An antibody against this site on the Imm33 domain-containing immunity protein from Actinomycetes has a mixed surface to match: aromatic and aliphatic side chains lie among charged residues and exposed backbone, so covering the nonpolar parts risks burying polar groups without partners. All structures and binding effects described here came from computation, not measurement.

Target sequence: MSQYVEFIPKAGAAMTTHNVLNGAGRIKWMLRVPPKAPADNGWRIFSEIDTSEYLADTNNFEIVDYNELCGMEPALIGIWDLPIGSDLQMVIDEDGKHIFDTPTGRKIPLEEQYIPPQFRQ

Starting Fv: VH: QVQLVQSGAEVKKPGASVKVSCKASGYTFTNYYINWVRQAPRQGLEWMGMIDPENGDTRYAQKFKDRVTMTRDTSTSTVYMELSSLRSEDTAVYYCARGMYGVSRGRLDYWGQGTLVTVSS VL: DIVMTQTPLSLSVTPGQPASISCRSSESLLGAFYIEKLYWYLHKPGQPPQLLIYLISVRASGVPDRFSGSGSGTDFTLKISRVEAEDVGVYYCMQSLEYPLTFGGGTKVEIK

The two are predicted to dock like this:
């Protein structure tokens, strides 16, 4: 059904919620934690509608290929190589999608975001 | 330049109440929890509870549930912690601390300077 | 409530020597999404507590790389590779997996 694109070589897998995967909520929160397995890239991706109770239930999350998530939400490409411990929010306004560092409120400028190898000069 | 500035030291008699303020600046007040943590003389740190400044929702440790009230004033970016029915064992330094929403809620990254409350018979 | 137990209660360390602090939780801190909500705080004399480490091993902004955290499940360790005079204070582990948030009893680090 959806076309797989490898934006990021060896990107591995992330964890996300069923609300993200079924489109019930837009991606809003992104946290990178220490990986738990070789294939785990540490990214945890949550939707704007995911409540604390929803996120505490282990039945509501799923392991997913990171490039597959990037195909669903291209903004996830740009955060790829931000360090473990990154705590981010996606904000959508008239100018597009923006990534903010939650602790500082700083907007992550495009110059600091990951560019796939096929788009580099 | 995130700052949390607390009200000054207080001396109270047993049975009285105390209300400590915590004024936030340098960030969007309603985007972060405010936690209250105290330390009695020669004791460790003890979490009392927290408030969501966006909607005023609170969560209290069971030990304090019947005696503590946390409120906020979004127009002044200030939270308040009121502890009633004071006892001598409530003598402590009281801290406010900023916490992240959601799964990172224990990341208390900025702390107020502390407010000494002395309860003497 | 999740009980956090620290050992030792105090350390007296020669400047430049390593220090190691253990923290044990009464329940596994491995939560949903494999996020381990374990933190280390330092409470220096005359200052408010400060965050050192979050997510077991991630240093907070401005924390020197001589501080490192490790562990998983119920057993966690904070290491200081070379203790300096400004490291004096009481170190606390803390968990946020469940409410109430709970701190360990503290480990006092002094210079010998």

Numbering is sequential along each chain, not by an antibody scheme. The starting Fv served as the first working design.

## Candidate 1: VL 33 and 54

The binder was altered by tyrosine in place of VL Phe33 and tryptophan in place of VL Tyr54, and its predicted grip loosened greatly. Phe33, in CDR-L1, had nestled among target Met15, Thr16, Thr17, Arg44, Phe46, Leu55 and Phe61, while framework Tyr54 had hydrogen-bonded to the backbone of target Gly85. No reliable complex emerged. A buried hydroxyl or the bulky indole may have been responsible.

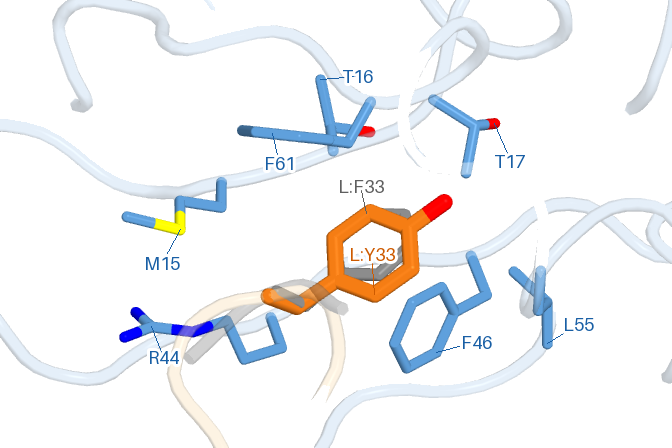
Tyrosine (orange) in place of VL Phe33 (gray), with target Met15, Phe46, Leu55 and Phe61 (blue). In every panel, a dashed line is a polar contact in that particular model; the text goes by what most predictions agree on, which may be fewer bonds.

## Candidate 2: VH 107

When the binder took on methionine in place of VH Arg107, its predicted engagement was enhanced. The CDR-H3 arginine had only grazed target Gly85, Asp87 and Pro103. Methionine made no lasting contact, but VH Val103 now reached target Leu31, so the benefit may have been indirect. The edit entered the working design.

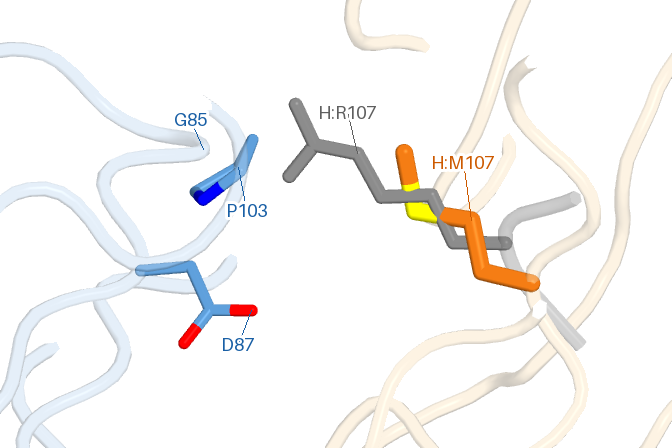
Methionine in place of VH Arg107, with target Gly85, Asp87 and Pro103.

## Candidate 3: VL 35

For modelled binding, proline in place of VL Ile35 was highly detrimental. The isoleucine had rested against target Leu31 and Val33, and the variant could not be placed with confidence. Proline probably gave up that nonpolar contact and may also have distorted CDR-L1.

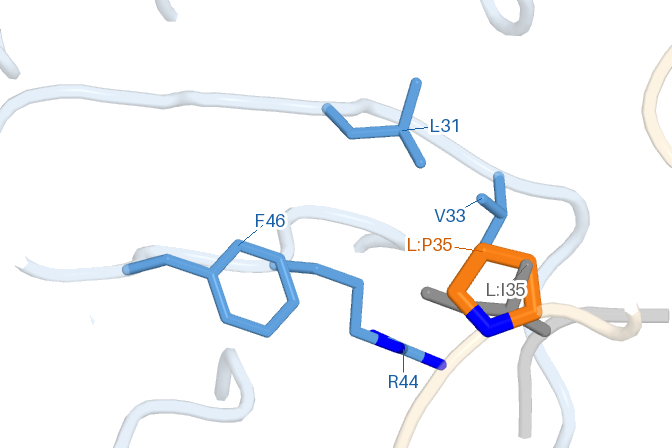
Proline in place of VL Ile35, with target Leu31, Val33, Arg44 and Phe46.

## Candidate 4: VH 103

Next came phenylalanine in place of VH Val103, which worsened predicted binding. Valine, in CDR-H3, had touched target strand residues Leu31 and Phe46, whereas phenylalanine kept only Phe46. The ring apparently fitted this patch less well than a compact side chain.

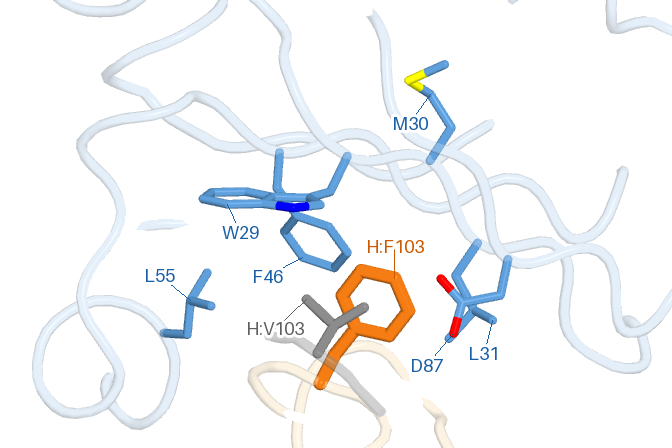
Phenylalanine in place of VH Val103, with target Trp29, Leu31 and Phe46.

## Candidate 5: VL 36

With serine in place of VL Glu36, computed affinity stood far below that of the working design. This CDR-L1 glutamate had formed a salt bridge with target loop residue Lys36, and without it no convincing binding mode was found. Serine is short and neutral, so the lost charge pair was the likely cause.

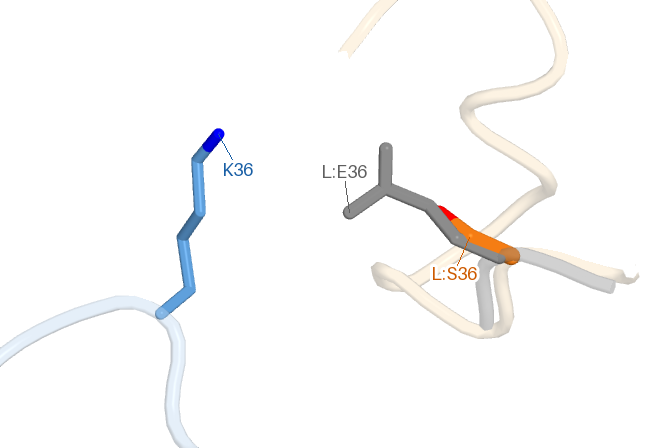
Serine in place of VL Glu36, with target Lys36.

## Candidate 6: VL 57

With methionine in place of VL Ser57, the binder was predicted to bind about as well as before. Serine, in CDR-L2, had merely brushed target Pro34. Methionine lay against it, but this apparently peripheral contact brought no clear benefit, and serine stayed.

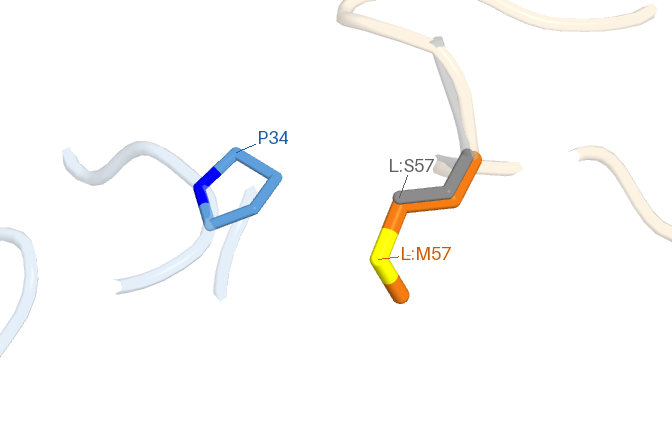
Methionine in place of VL Ser57, with target Pro34.

## Candidate 7: VH 32 and VL 58

The binder received leucine in place of both VH Tyr32 and VL Val58, and its modelled grip weakened sharply. Tyr32, in CDR-H1, had hydrogen-bonded to the backbone of target Thr102, and Val58, in CDR-L2, had sat against target Ile84 and Gly85. No trustworthy pose remained. Leucine lacks tyrosine's hydroxyl and is longer than valine, so either edit could have done the damage.

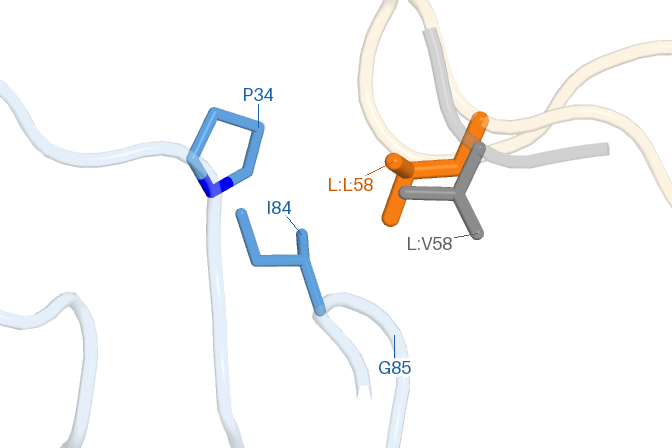
Leucine in place of VL Val58, with target Pro34, Ile84 and Gly85.

## Candidate 8: VH 103

Once the binder carried tryptophan in place of VH Val103, its expected engagement was severely impaired. Valine's fit against target Leu31 and Phe46 gave way to an uncertain complex. The penalty grew from phenylalanine to tryptophan, suggesting limited room here.

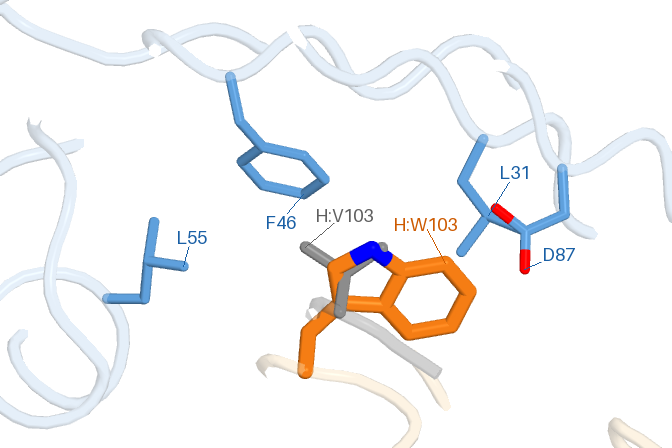
Tryptophan in place of VH Val103, with target Leu31, Phe46, Leu55 and Asp87.

## Candidate 9: VH 105 and VL 58

Leucine in place of VH Arg105, together with isoleucine in place of VL Val58, was strongly detrimental to predicted binding. Arg105, in CDR-H3, had skimmed target Ser52, while Val58 had met target Ile84 and Gly85. The variant had no dependable pose. Crowding at VL 58 would also fit candidate 7, but neither candidate isolated that position.

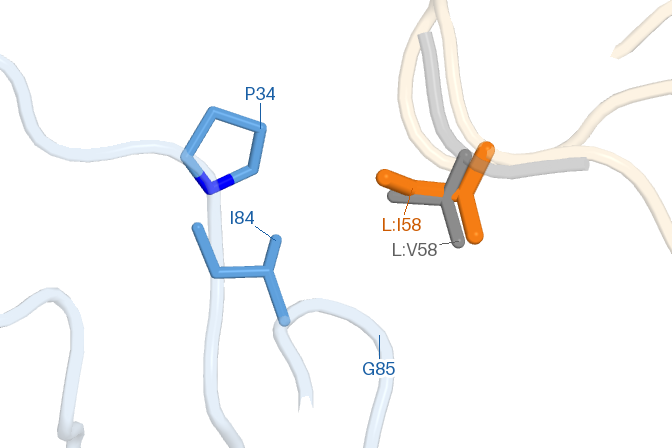
Isoleucine in place of VL Val58, with target Pro34, Ile84 and Gly85.

## Candidate 10: VL 33

This candidate had tryptophan in place of VL Phe33, which worsened computed binding. Tryptophan kept the backbone hydrogen bond to target Arg44 and still met target Met15 and Phe61, but lost Thr16, Thr17, Phe46 and Leu55. The larger ring seemed unable to seat as fully in the pocket.

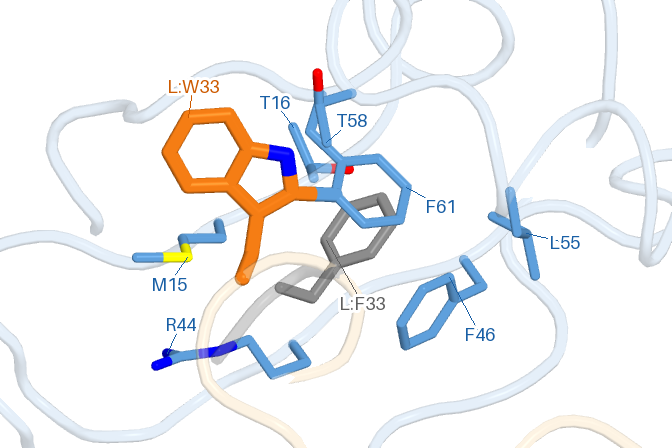
Tryptophan in place of VL Phe33, with target Met15, Arg44, Phe46 and Phe61.

## Candidate 11: VL 36 and 54

With phenylalanine in place of both VL Glu36 and VL Tyr54, predicted affinity fell below that of the working design. Phe36 found no steady partner to replace the salt bridge with target Lys36. Phe54 still lay on target Gly85 but, lacking a hydroxyl, lost the hydrogen bond. Either polar loss may have contributed.

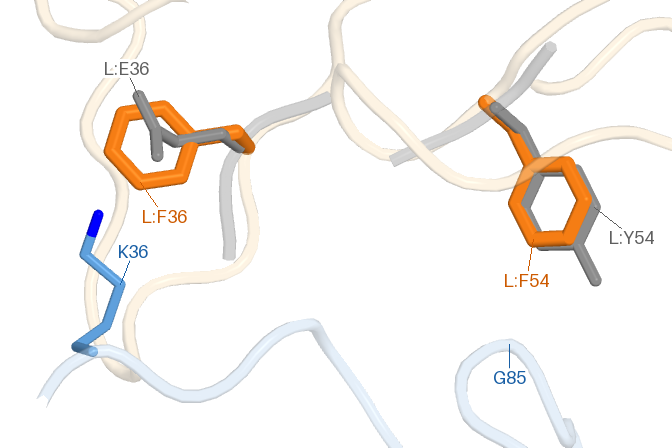
Phenylalanine in place of VL Glu36 and VL Tyr54, with target Lys36 and Gly85.

## Candidate 12: VL 33 and 35

With tyrosine in place of VL Phe33 and serine in place of VL Ile35, the binder was expected to bind far worse. Phe33 had filled the pocket around target Phe46, and Ile35 had covered target Leu31 and Val33. The variant could not be positioned reliably. Both edits brought hydroxyls to largely nonpolar surfaces, a plausible cost that could not be apportioned between them.

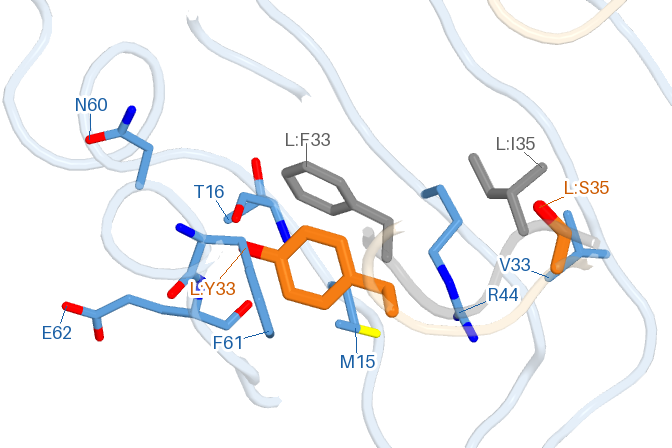
Tyrosine in place of VL Phe33 and serine in place of VL Ile35, overlaid on the earlier design's pose, with target Met15, Val33, Arg44 and Phe61.

## Candidate 13: VH 103

The binder was altered by proline in place of VH Val103, and its predicted grip tightened greatly. Proline retained target Leu31 and Phe46 and added Trp29. Its compact ring often sits well against aromatic faces, and it may also have steadied CDR-H3. It joined VH Met107 in the working design.

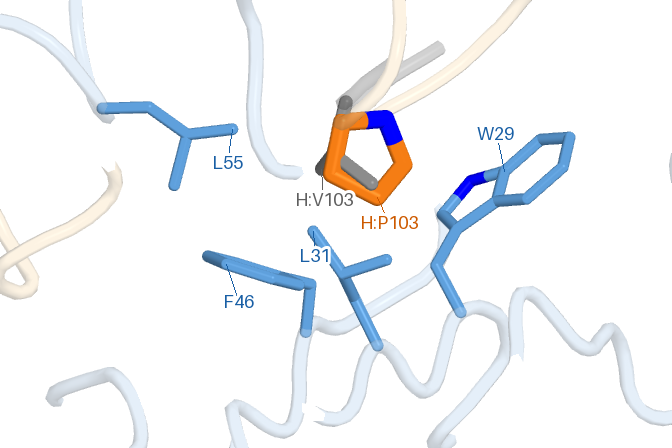
Proline in place of VH Val103, with target Trp29, Leu31, Phe46 and Leu55.

## Candidate 14: VH 100 and 101

When CDR-H3 took on leucine in place of VH Met100 and lysine in place of VH Tyr101, modelled engagement improved. Methionine had contacted target Pro103, and leucine extended this to neighbouring Thr102. Tyrosine had scarcely reached target Trp29, and lysine only grazed Trp29 and Thr102. A closer fit to the target loop may have helped, though neither edit was tested alone. Both were carried forward.

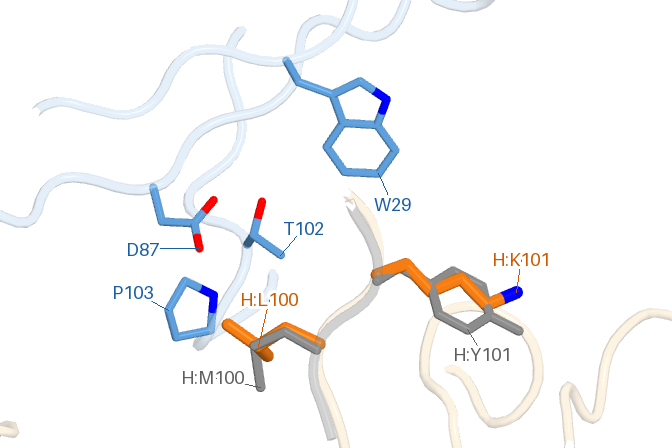
Leucine in place of VH Met100 and lysine in place of VH Tyr101, with target Trp29, Thr102 and Pro103.

## Candidate 15: VH 107

For predicted binding, restoring arginine in place of VH Met107 was roughly neutral. Where methionine had no stable contact, arginine now formed a salt bridge with target Asp87, but VL Ala32 lost touch with target Ala56. These changes may have cancelled, and the contrast with candidate 2 suggested that the surrounding loop mattered. Methionine stayed.

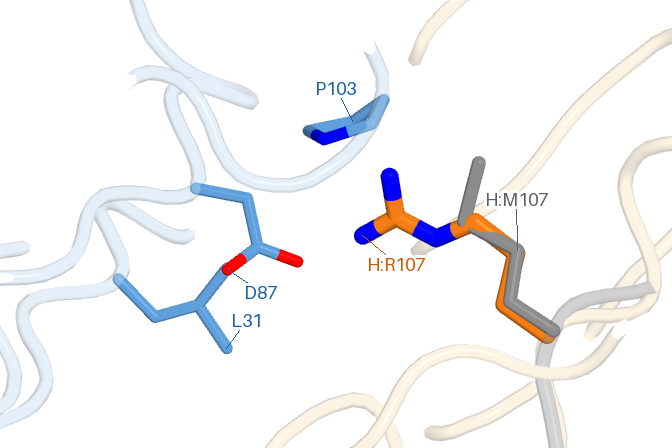
Arginine in place of VH Met107, with target Leu31, Asp87 and Pro103.

## Candidate 16: VH 103 and VL 33

Arginine in place of VH Pro103 came with isoleucine in place of VL Phe33, a pairing that greatly worsened computed binding. The original rings had occupied neighbouring hydrophobic sites sharing target Phe46, and no credible complex was modelled without them. A long, charged side chain at one site or a missing aromatic ring at the other could explain this.

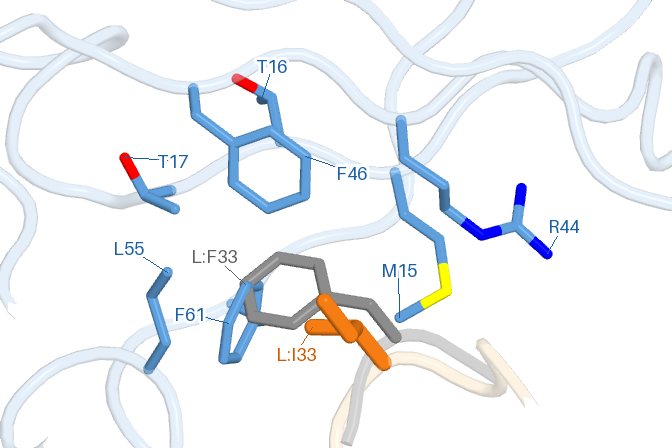
Isoleucine in place of VL Phe33, with target Met15, Phe46, Leu55 and Phe61.

## Candidate 17: VL 57

With threonine in place of VL Ser57, predicted affinity stood about level with that of the working design. Both residues made only glancing contact with target Pro34, consistent with a tolerant position at the rim. The edit was not kept.

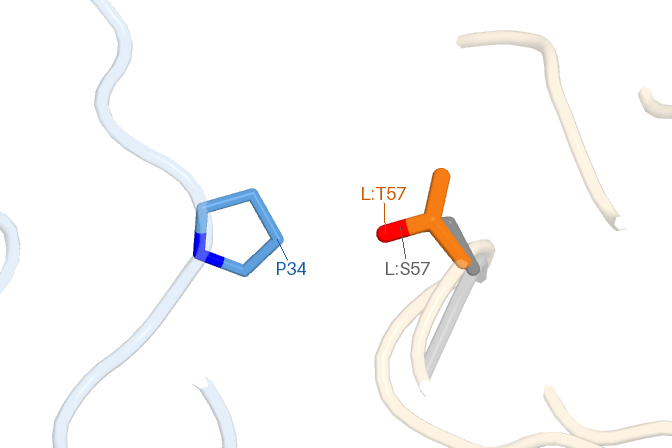
Threonine in place of VL Ser57, with target Pro34.

## What the predictions favored

The best design overall was candidate 14, predicted to bind far better than the start. It carried VH Leu100, Lys101, Pro103 and Met107, with VL unchanged.

Final Fv: VH: QVQLVQSGAEVKKPGASVKVSCKASGYTFTNYYINWVRQAPRQGLEWMGMIDPENGDTRYAQKFKDRVTMTRDTSTSTVYMELSSLRSEDTAVYYCARGLKGPSRGMLDYWGQGTLVTVSS VL: DIVMTQTPLSLSVTPGQPASISCRSSESLLGAFYIEKLYWYLHKPGQPPQLLIYLISVRASGVPDRFSGSGSGTDFTLKISRVEAEDVGVYYCMQSLEYPLTFGGGTKVEIK

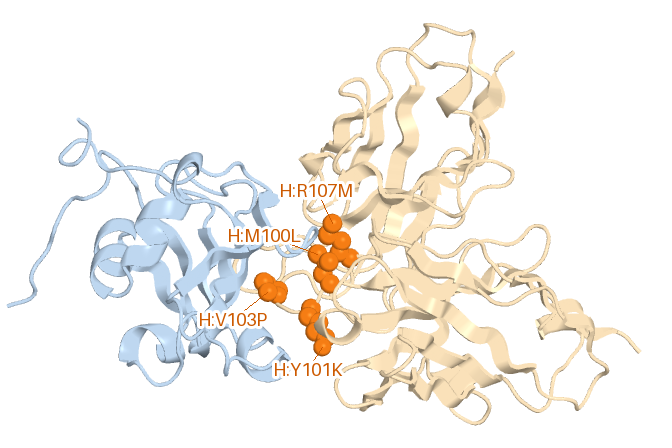
The whole final complex, with the target pale blue, the binder pale orange and side chains that differ from the start as orange spheres.

In VL, the predictions favored phenylalanine at 33 for the pocket lined by target Met15, Phe46, Leu55 and Phe61, isoleucine at 35 against target Leu31 and Val33, and an acidic residue at 36 opposite target Lys36. In VH, they favored a compact nonpolar residue at 103, best of all proline, against target Trp29, Leu31 and Phe46, along with the pairing of Leu100 and Lys101.

VH Tyr32 and VL Tyr54 supplied hydrogen bonds to target backbone, and VL Val58 sat beside target Gly85, though the case for keeping these rested on paired edits. VH Arg98 and Ser104 hydrogen-bonded to the target's Pro103 backbone and Asp87, respectively, but were never varied. VL 57 was tolerant, and the preference at VH 107 depended on context. The predictions argued against large aromatics at VH 103, a bigger ring at VL 33, proline at VL 35, loss of the charge at VL 36 and, less certainly, new polar groups on the hydrophobic patch.